The target is a Trm112 family protein from a Poribacteria bacterium, or possibly one domain of it.

Target sequence: MPIKEDLLQILCCPITKIPVRMLEPAELEQVNHQIATTKVANVGGEIVERPLDEGLITENDQTIYRVTANIPNMIPDEGIPVVTDLLSLTNS

Starting minibinder: SLNKAIKAAEYLAQILMYKALGEIMKITTSSKILRKLHKKMMKLREEMIKKVEKGELTEKDLEKIINDPKKIKKMTDEIIKEVLN

Here is the predicted structure of the unmutated complex.
Amino acid sequence: MPIKEDLLQILCCPITKIPVRMLEPAELEQVNHQIATTKVANVGGEIVERPLDEGLITENDQTIYRVTANIPNMIPDEGIPVVTDLLSLTNS
Amino acid sequence: SLNKAIKAAEYLAQILMYKALGEIMKITTSSKILRKLHKKMMKLREEMIKKVEKGELTEKDLEKIINDPKKIKKMTDEIIKEVLN
Repeated sequence: MPIKEDLLQILCCPITKIPVRMLEPAELEQVNHQIATTKVANVGGEIVERPLDEGLITENDQTIYRVTANIPNMIPDEGIPVVTDLLSLTNS
Repeated sequence: SLNKAIKAAEYLAQILMYKALGEIMKITTSSKILRKLHKKMMKLREEMIKKVEKGELTEKDLEKIINDPKKIKKMTDEIIKEVLN
């Protein structure tokens, strides 16, 4: 088992304490598509301007946290709320 | 090899970040403090990689730290102290 999974067990949402998991590749592609084509706001009200390298998502699919260079960004204001269609895998 | 030393530096930075996060999130939900931690860790990662590229830090050096829980604890505590300063 990769050590990365053991380390993930340490992390949770800094606000709700809900455990997190890694975004799957399809989920990452969809959120990055929305970042590129729409105005995706983080919790602090700032528009997300750069795609995610990887992401963590709360197990209740509520909030996404950016991971850059394998370093998680667990900053509450920079969380990305999962709003309608952010992770939609429906085509069109 | 150089590639293996870089990967070890990245892994050490990851270990330190996860452990420091685990401790700091017990204390605070402050975006200011957590942003400071994130900036500190990205900088530390870059500094270790630069030392590896200069030959100042080897894979063997990094593996010794990675496999030393007391050293990991000490480094983690120093990071937390600086961030909470």

The structures and all effects on binding described here are a model's predictions, and none has been measured.

What happens when the binder's tyrosine 11 is mutated to glutamate? Computed binding stays about level. On the binder's first helix, the tyrosine rests against the target's Ile3, whereas glutamate finds no lasting partner. That hydrophobic contact seems dispensable, and the starting design remains the template, the best design so far, on which the next step builds.

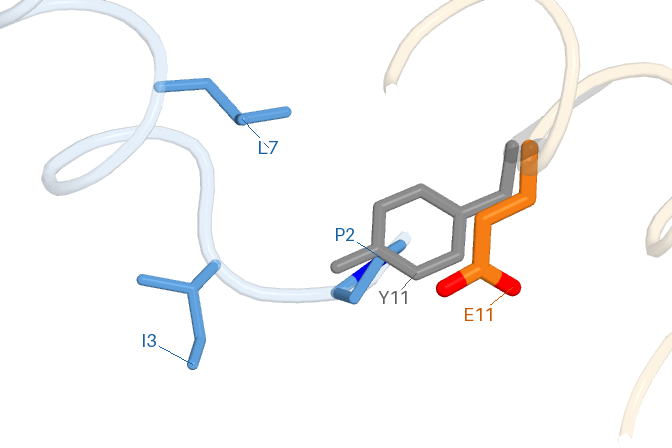
Tyrosine 11 to glutamate near Pro2, Ile3 and Leu7, with the old side chain gray, the new one orange and the target's residues blue. Throughout, dashed lines are the polar contacts of just the one model drawn; only those that persist from model to model count as bonds in the text.

How does methionine 41 to isoleucine, on the second helix, compare? It scores about even with the template. Methionine only grazes the target's Ile71 and isoleucine packs against it, but the binder's Arg45 loses touch with the target's Ala69. The two changes may cancel, or neither may matter much. Methionine stays.

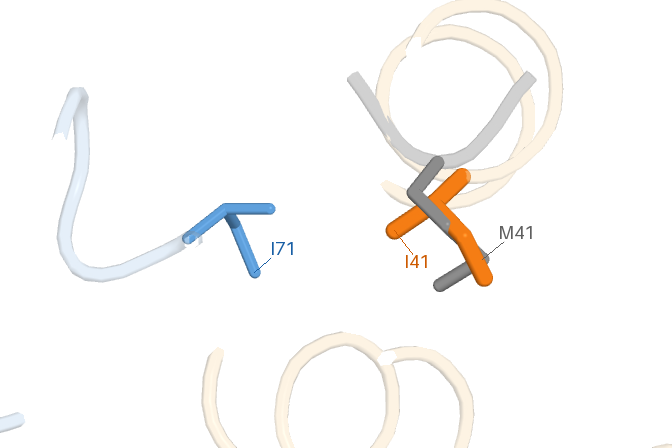
Methionine 41 to isoleucine, beside the target's Ile71.

What does leucine 34 to lysine do on that same helix? Computed binding goes down sharply. Leucine lies against the target's Ile75 and Pro76, and with lysine the binder can no longer be placed with confidence. The likely cause is the cost of burying a charge against nonpolar side chains, though there is no reliable structure to confirm it.

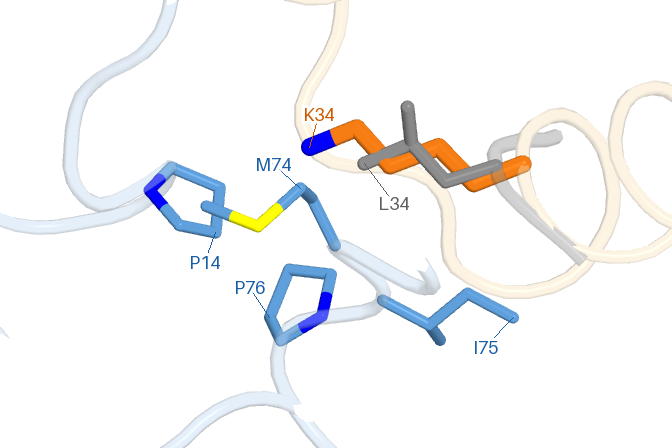
Leucine 34 to lysine, with the target's Pro14, Met74, Ile75 and Pro76.

In the loop between the first two helices, what comes of threonine 29 to tryptophan? This mutation scores below the template. Threonine contacts the target's Ile15. Tryptophan reaches both Ile15 and Pro14, and the binder's Met25 picks up the target's Cys12. The added contacts do not explain the decline, but perhaps the large ring is awkward for this loop to accommodate.

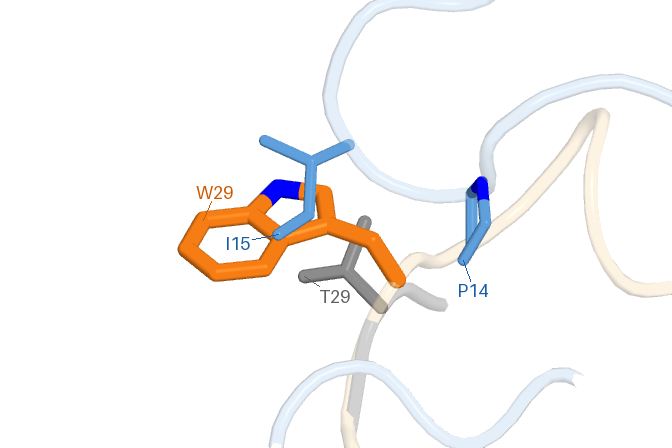
Threonine 29 to tryptophan, next to the target's Pro14 and Ile15.

What about serine 31 to lysine, near the start of the second helix? Computed binding goes down. Serine nestles against the target's Asp77 and hydrogen bonds to both its side chain and its backbone. Lysine replaces this with a salt bridge to the same aspartate, while the binder's Gln14 gains a contact with the target's Asn70. A flexible charge pair is apparently a poor exchange for short, well-aimed hydrogen bonds.

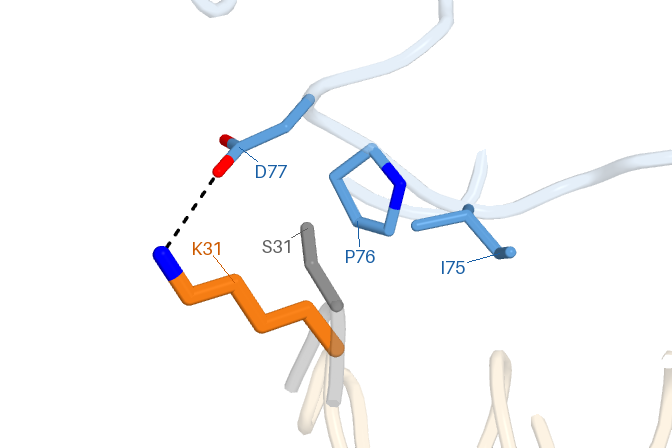
Serine 31 to lysine, with the target's Ile75, Pro76 and Asp77.

Back in the loop, how does threonine 29 to serine fare? It scores above the template and takes its place. Where threonine presses on the target's Ile15, serine only brushes Pro14, Ile15 and Pro76. Taken with the tryptophan result, this suggests that the position prefers little bulk, and that dropping a methyl group lets the loop settle more comfortably.

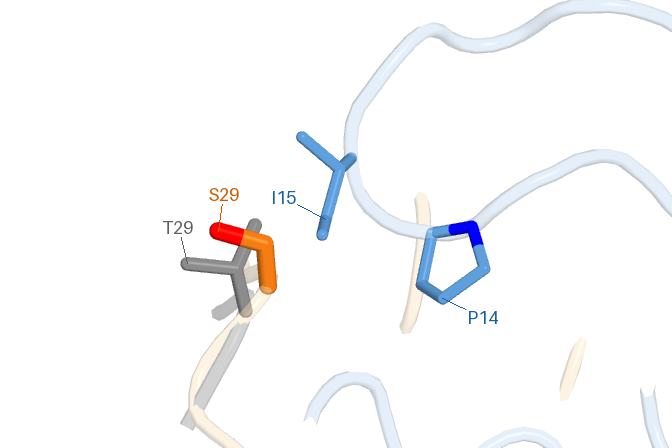
Threonine 29 to serine, beside the target's Pro14 and Ile15.

With Ser29 in the template, what does glycine 22 to alanine bring? Computed binding is essentially unchanged. This first-helix glycine hardly reaches the target's Ile10, and alanine's methyl group makes proper contact with it. Alanine also generally suits a helix better, yet neither feature yields a clear gain, so glycine is kept.

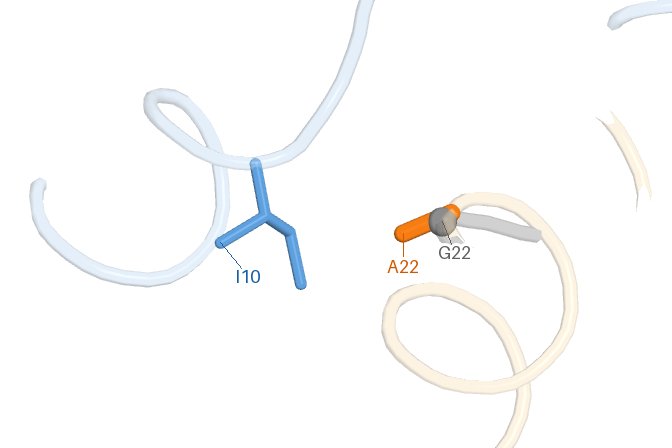
Glycine 22 to alanine, facing the target's Ile10.

What follows from arginine 35 to methionine on the second helix? The design scores below the template. Arginine does two jobs, laying its hydrocarbon stem on the target's Ile75 and forming a salt bridge with Glu78. Methionine preserves the packing but has no charge, which points to the missing salt bridge as the cause.

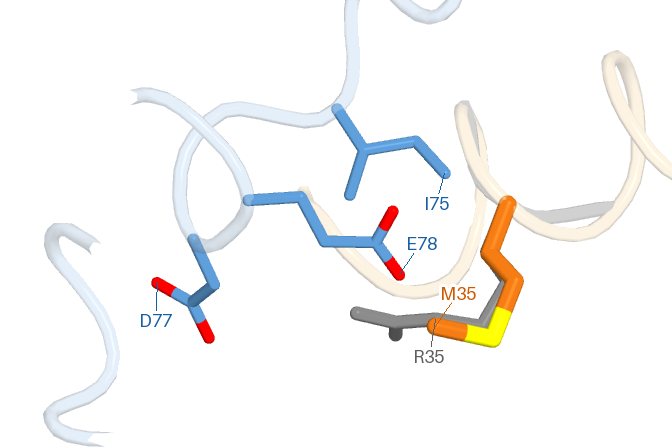
Arginine 35 to methionine, with the target's Ile75, Asp77 and Glu78.

Farther along that helix, what is the effect of arginine 45 to histidine? Computed binding goes down a long way. Arginine reaches the target's Ala69, while the shorter histidine holds no stable contact, and a new one between the binder's Leu34 and the target's Pro14 does not make up for it. The Ala69 contact also disappeared in the position 41 step with no net penalty, so its loss is unlikely to be the whole explanation.

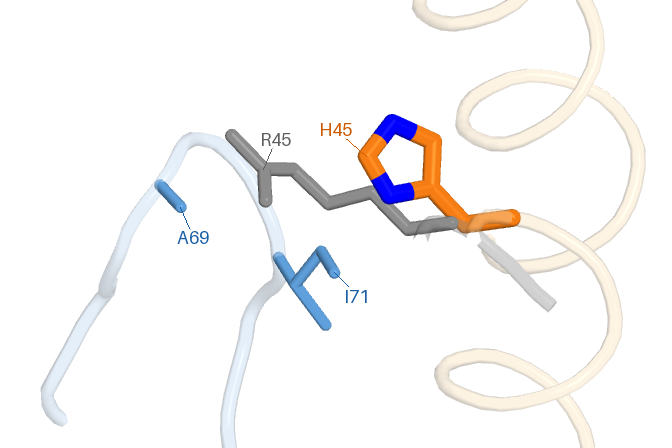
Arginine 45 to histidine, near the target's Ala69 and Ile71.

Where does leucine 21 to isoleucine, on the first helix, leave the design? It scores below the template. Both isomers touch the target's Leu11, Pro72 and Met74, so the partners alone cannot account for the difference. Isoleucine branches closer to the backbone, and it may fill this hydrophobic site less snugly or sit less easily in the helix.

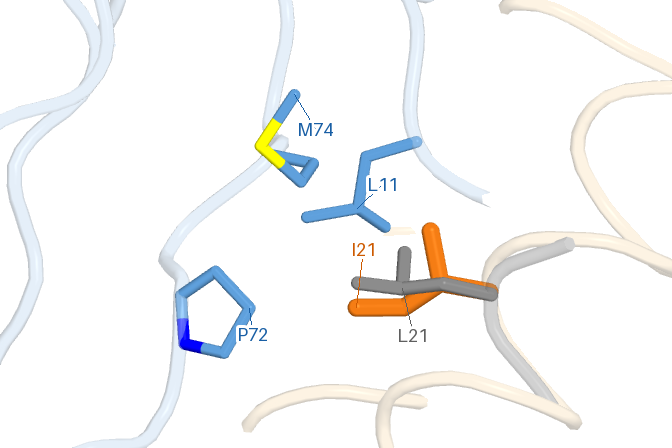
Leucine 21 to isoleucine, among the target's Leu11, Pro72 and Met74.

Returning to the second helix, what happens with arginine 35 to asparagine? Computed binding goes down. The short, polar asparagine still touches the target's Ile75, but the salt bridge to Glu78 is gone. Two quite different neutral replacements now share the same loss and the same outcome, which strengthens the inference that the positive charge matters.

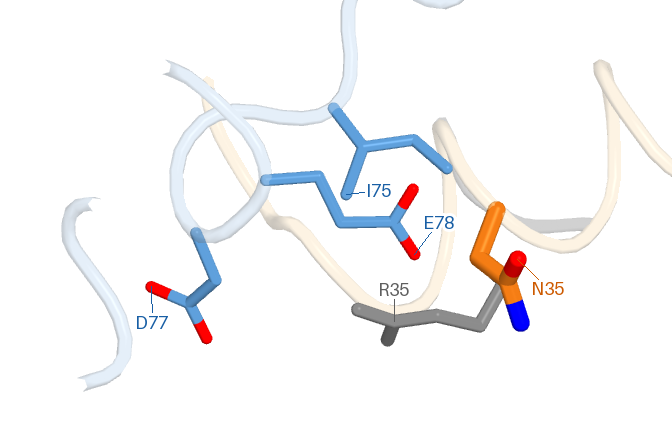
Arginine 35 to asparagine, with the target's Ile75, Asp77 and Glu78.

What does the first helix make of lysine 19 to phenylalanine? Computed binding goes up, and this design becomes the template, carrying both Ser29 and Phe19. Lysine scarcely meets the target's Ile10, whereas phenylalanine packs against it. The broad nonpolar ring probably covers this hydrophobic surface in a way that neither a charged chain here nor the small alanine at position 22 can.

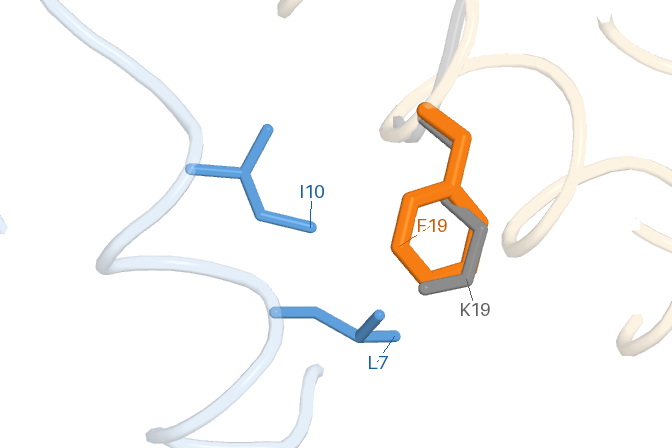
Lysine 19 to phenylalanine, near the target's Leu7 and Ile10.

One position earlier, how does tyrosine 18 to tryptophan turn out? It scores far below the template. Tyrosine sits among the target's Ile3, Leu7, Leu8, Leu11 and Pro72, and tryptophan keeps all of these except Leu8. A side chain so closely surrounded has little room to spare, and the larger double ring probably cannot seat itself as tyrosine does.

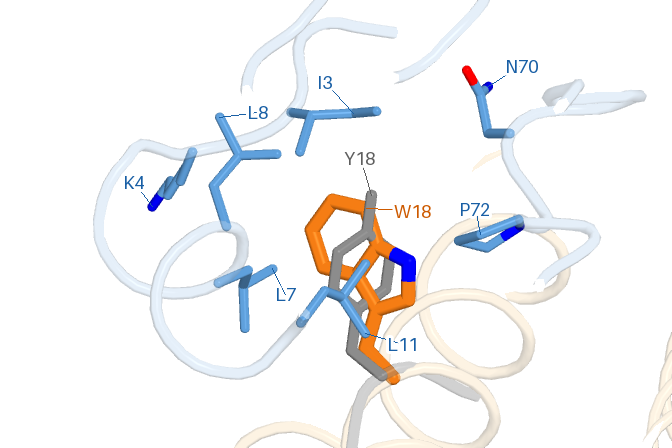
Tyrosine 18 to tryptophan, with target residues including Ile3, Leu7, Leu8, Leu11 and Pro72.

And what of its neighbor, with methionine 17 to histidine? Computed binding goes down steeply. Methionine lies across the target's Ile71 and Pro72. Histidine retains only Ile71, although the binder's Leu34 gains the target's Pro14. A rigid, polar ring is plausibly a poor match for this nonpolar stretch, where methionine can bend to fit.

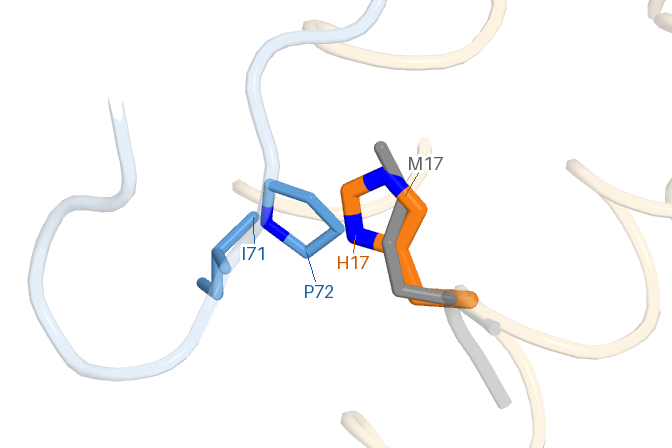
Methionine 17 to histidine, beside the target's Ile71 and Pro72.

What does arginine 45 to tryptophan do to the second helix's part of the interface? The mutation scores far below the template. In the current template arginine only skims the target's Ala69 and Ile71, while tryptophan packs on both. Histidine made less contact and tryptophan makes more, yet both fare badly. Arginine's charge or flexibility may be what counts, but the contacts do not settle it.

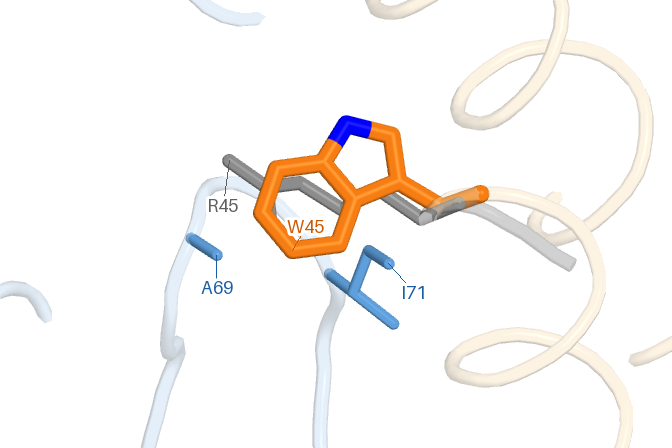
Arginine 45 to tryptophan, near the target's Ala69 and Ile71.

How does the design respond to leucine 21 to methionine? Computed binding goes down by a wide margin. Methionine keeps the target's Leu11 and Met74 but lets go of Pro72, even as the binder's Tyr11 picks up the target's Ile3. Since isoleucine also fell short, this site seems to need leucine's particular shape as well as its hydrophobicity.

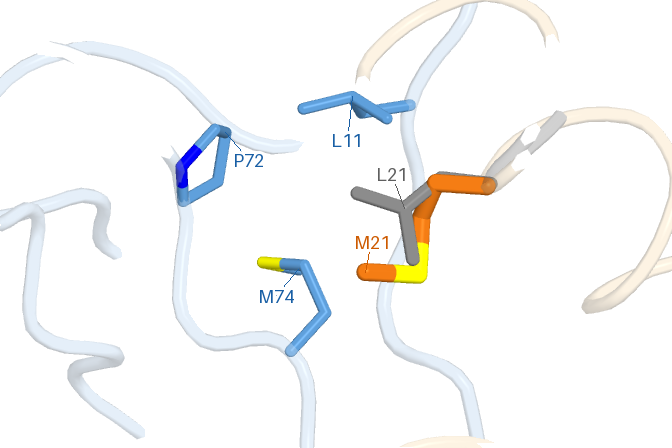
Leucine 21 to methionine, among the target's Leu11, Pro72 and Met74.

What is the result of methionine 17 to alanine? It scores above the template and is carried forward. Alanine keeps the target's Ile71 and gives up Pro72, while the binder's Met41 and Arg45 now both pack on Ile71. Histidine lost Pro72 too, so that loss cannot be what decides the outcome. More likely, the small side chain makes room for the second helix to close in around Ile71.

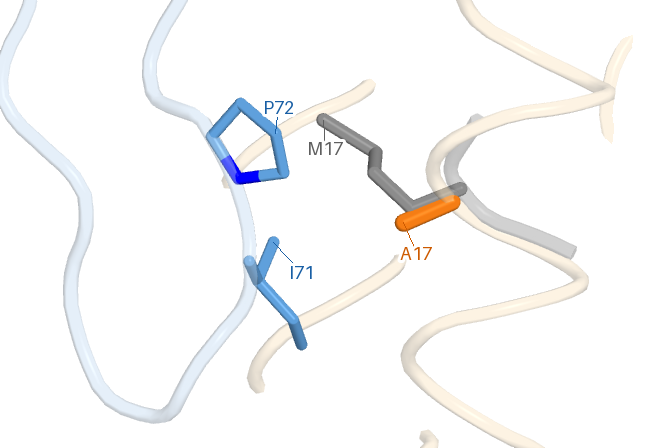
Methionine 17 to alanine, beside the target's Ile71 and Pro72.

Which design comes out best overall? It is this one, combining threonine 29 to serine, lysine 19 to phenylalanine and methionine 17 to alanine. It scores far above the starting design, and its interface is predicted with confidence.

Final sequence: SLNKAIKAAEYLAQILAYFALGEIMKITSSSKILRKLHKKMMKLREEMIKKVEKGELTEKDLEKIINDPKKIKKMTDEIIKEVLN

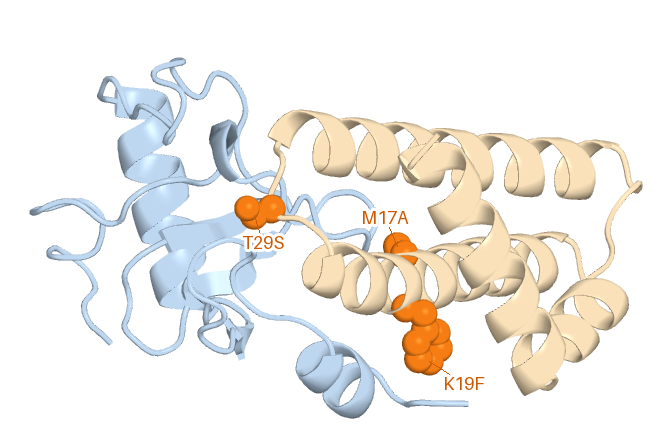
The whole final complex, with the target pale blue, the binder pale orange and the side chains that differ from the start as orange spheres.

So what does this target want from a binder? The predictions favor closely fitted nonpolar side chains on the first helix: Tyr18 against the target's Leu7, Leu8, Leu11 and Pro72, Leu21 against Leu11, Pro72 and Met74, and Phe19 over Ile10 and Pro2. The binder's Met25, which was not varied, adds packing on the target's Leu11 and Pro14 and a backbone hydrogen bond to Lys17. Small residues do best at binder positions 17 and 29, with alanine apparently letting Met41 and Arg45 join Met42 around the target's Ile71.

On the second helix, the predictions favor hydrophobic Leu34 on the target's Ile75 and Pro76, Ser31 hydrogen bonded to Asp77, and positively charged Arg35 paired with Glu78. Arginine is also preferred at position 45, for less clear reasons, while positions 11, 22 and 41 tolerate the mutations tried.

The predictions argue against lysine at binder positions 31 and 34, a neutral residue at 35, rings at 17, 29 and 45, and even similar-looking replacements for Tyr18 and Leu21. Extra contact is no guarantee of better computed binding, and in two places this target favors a smaller side chain than the binder started with.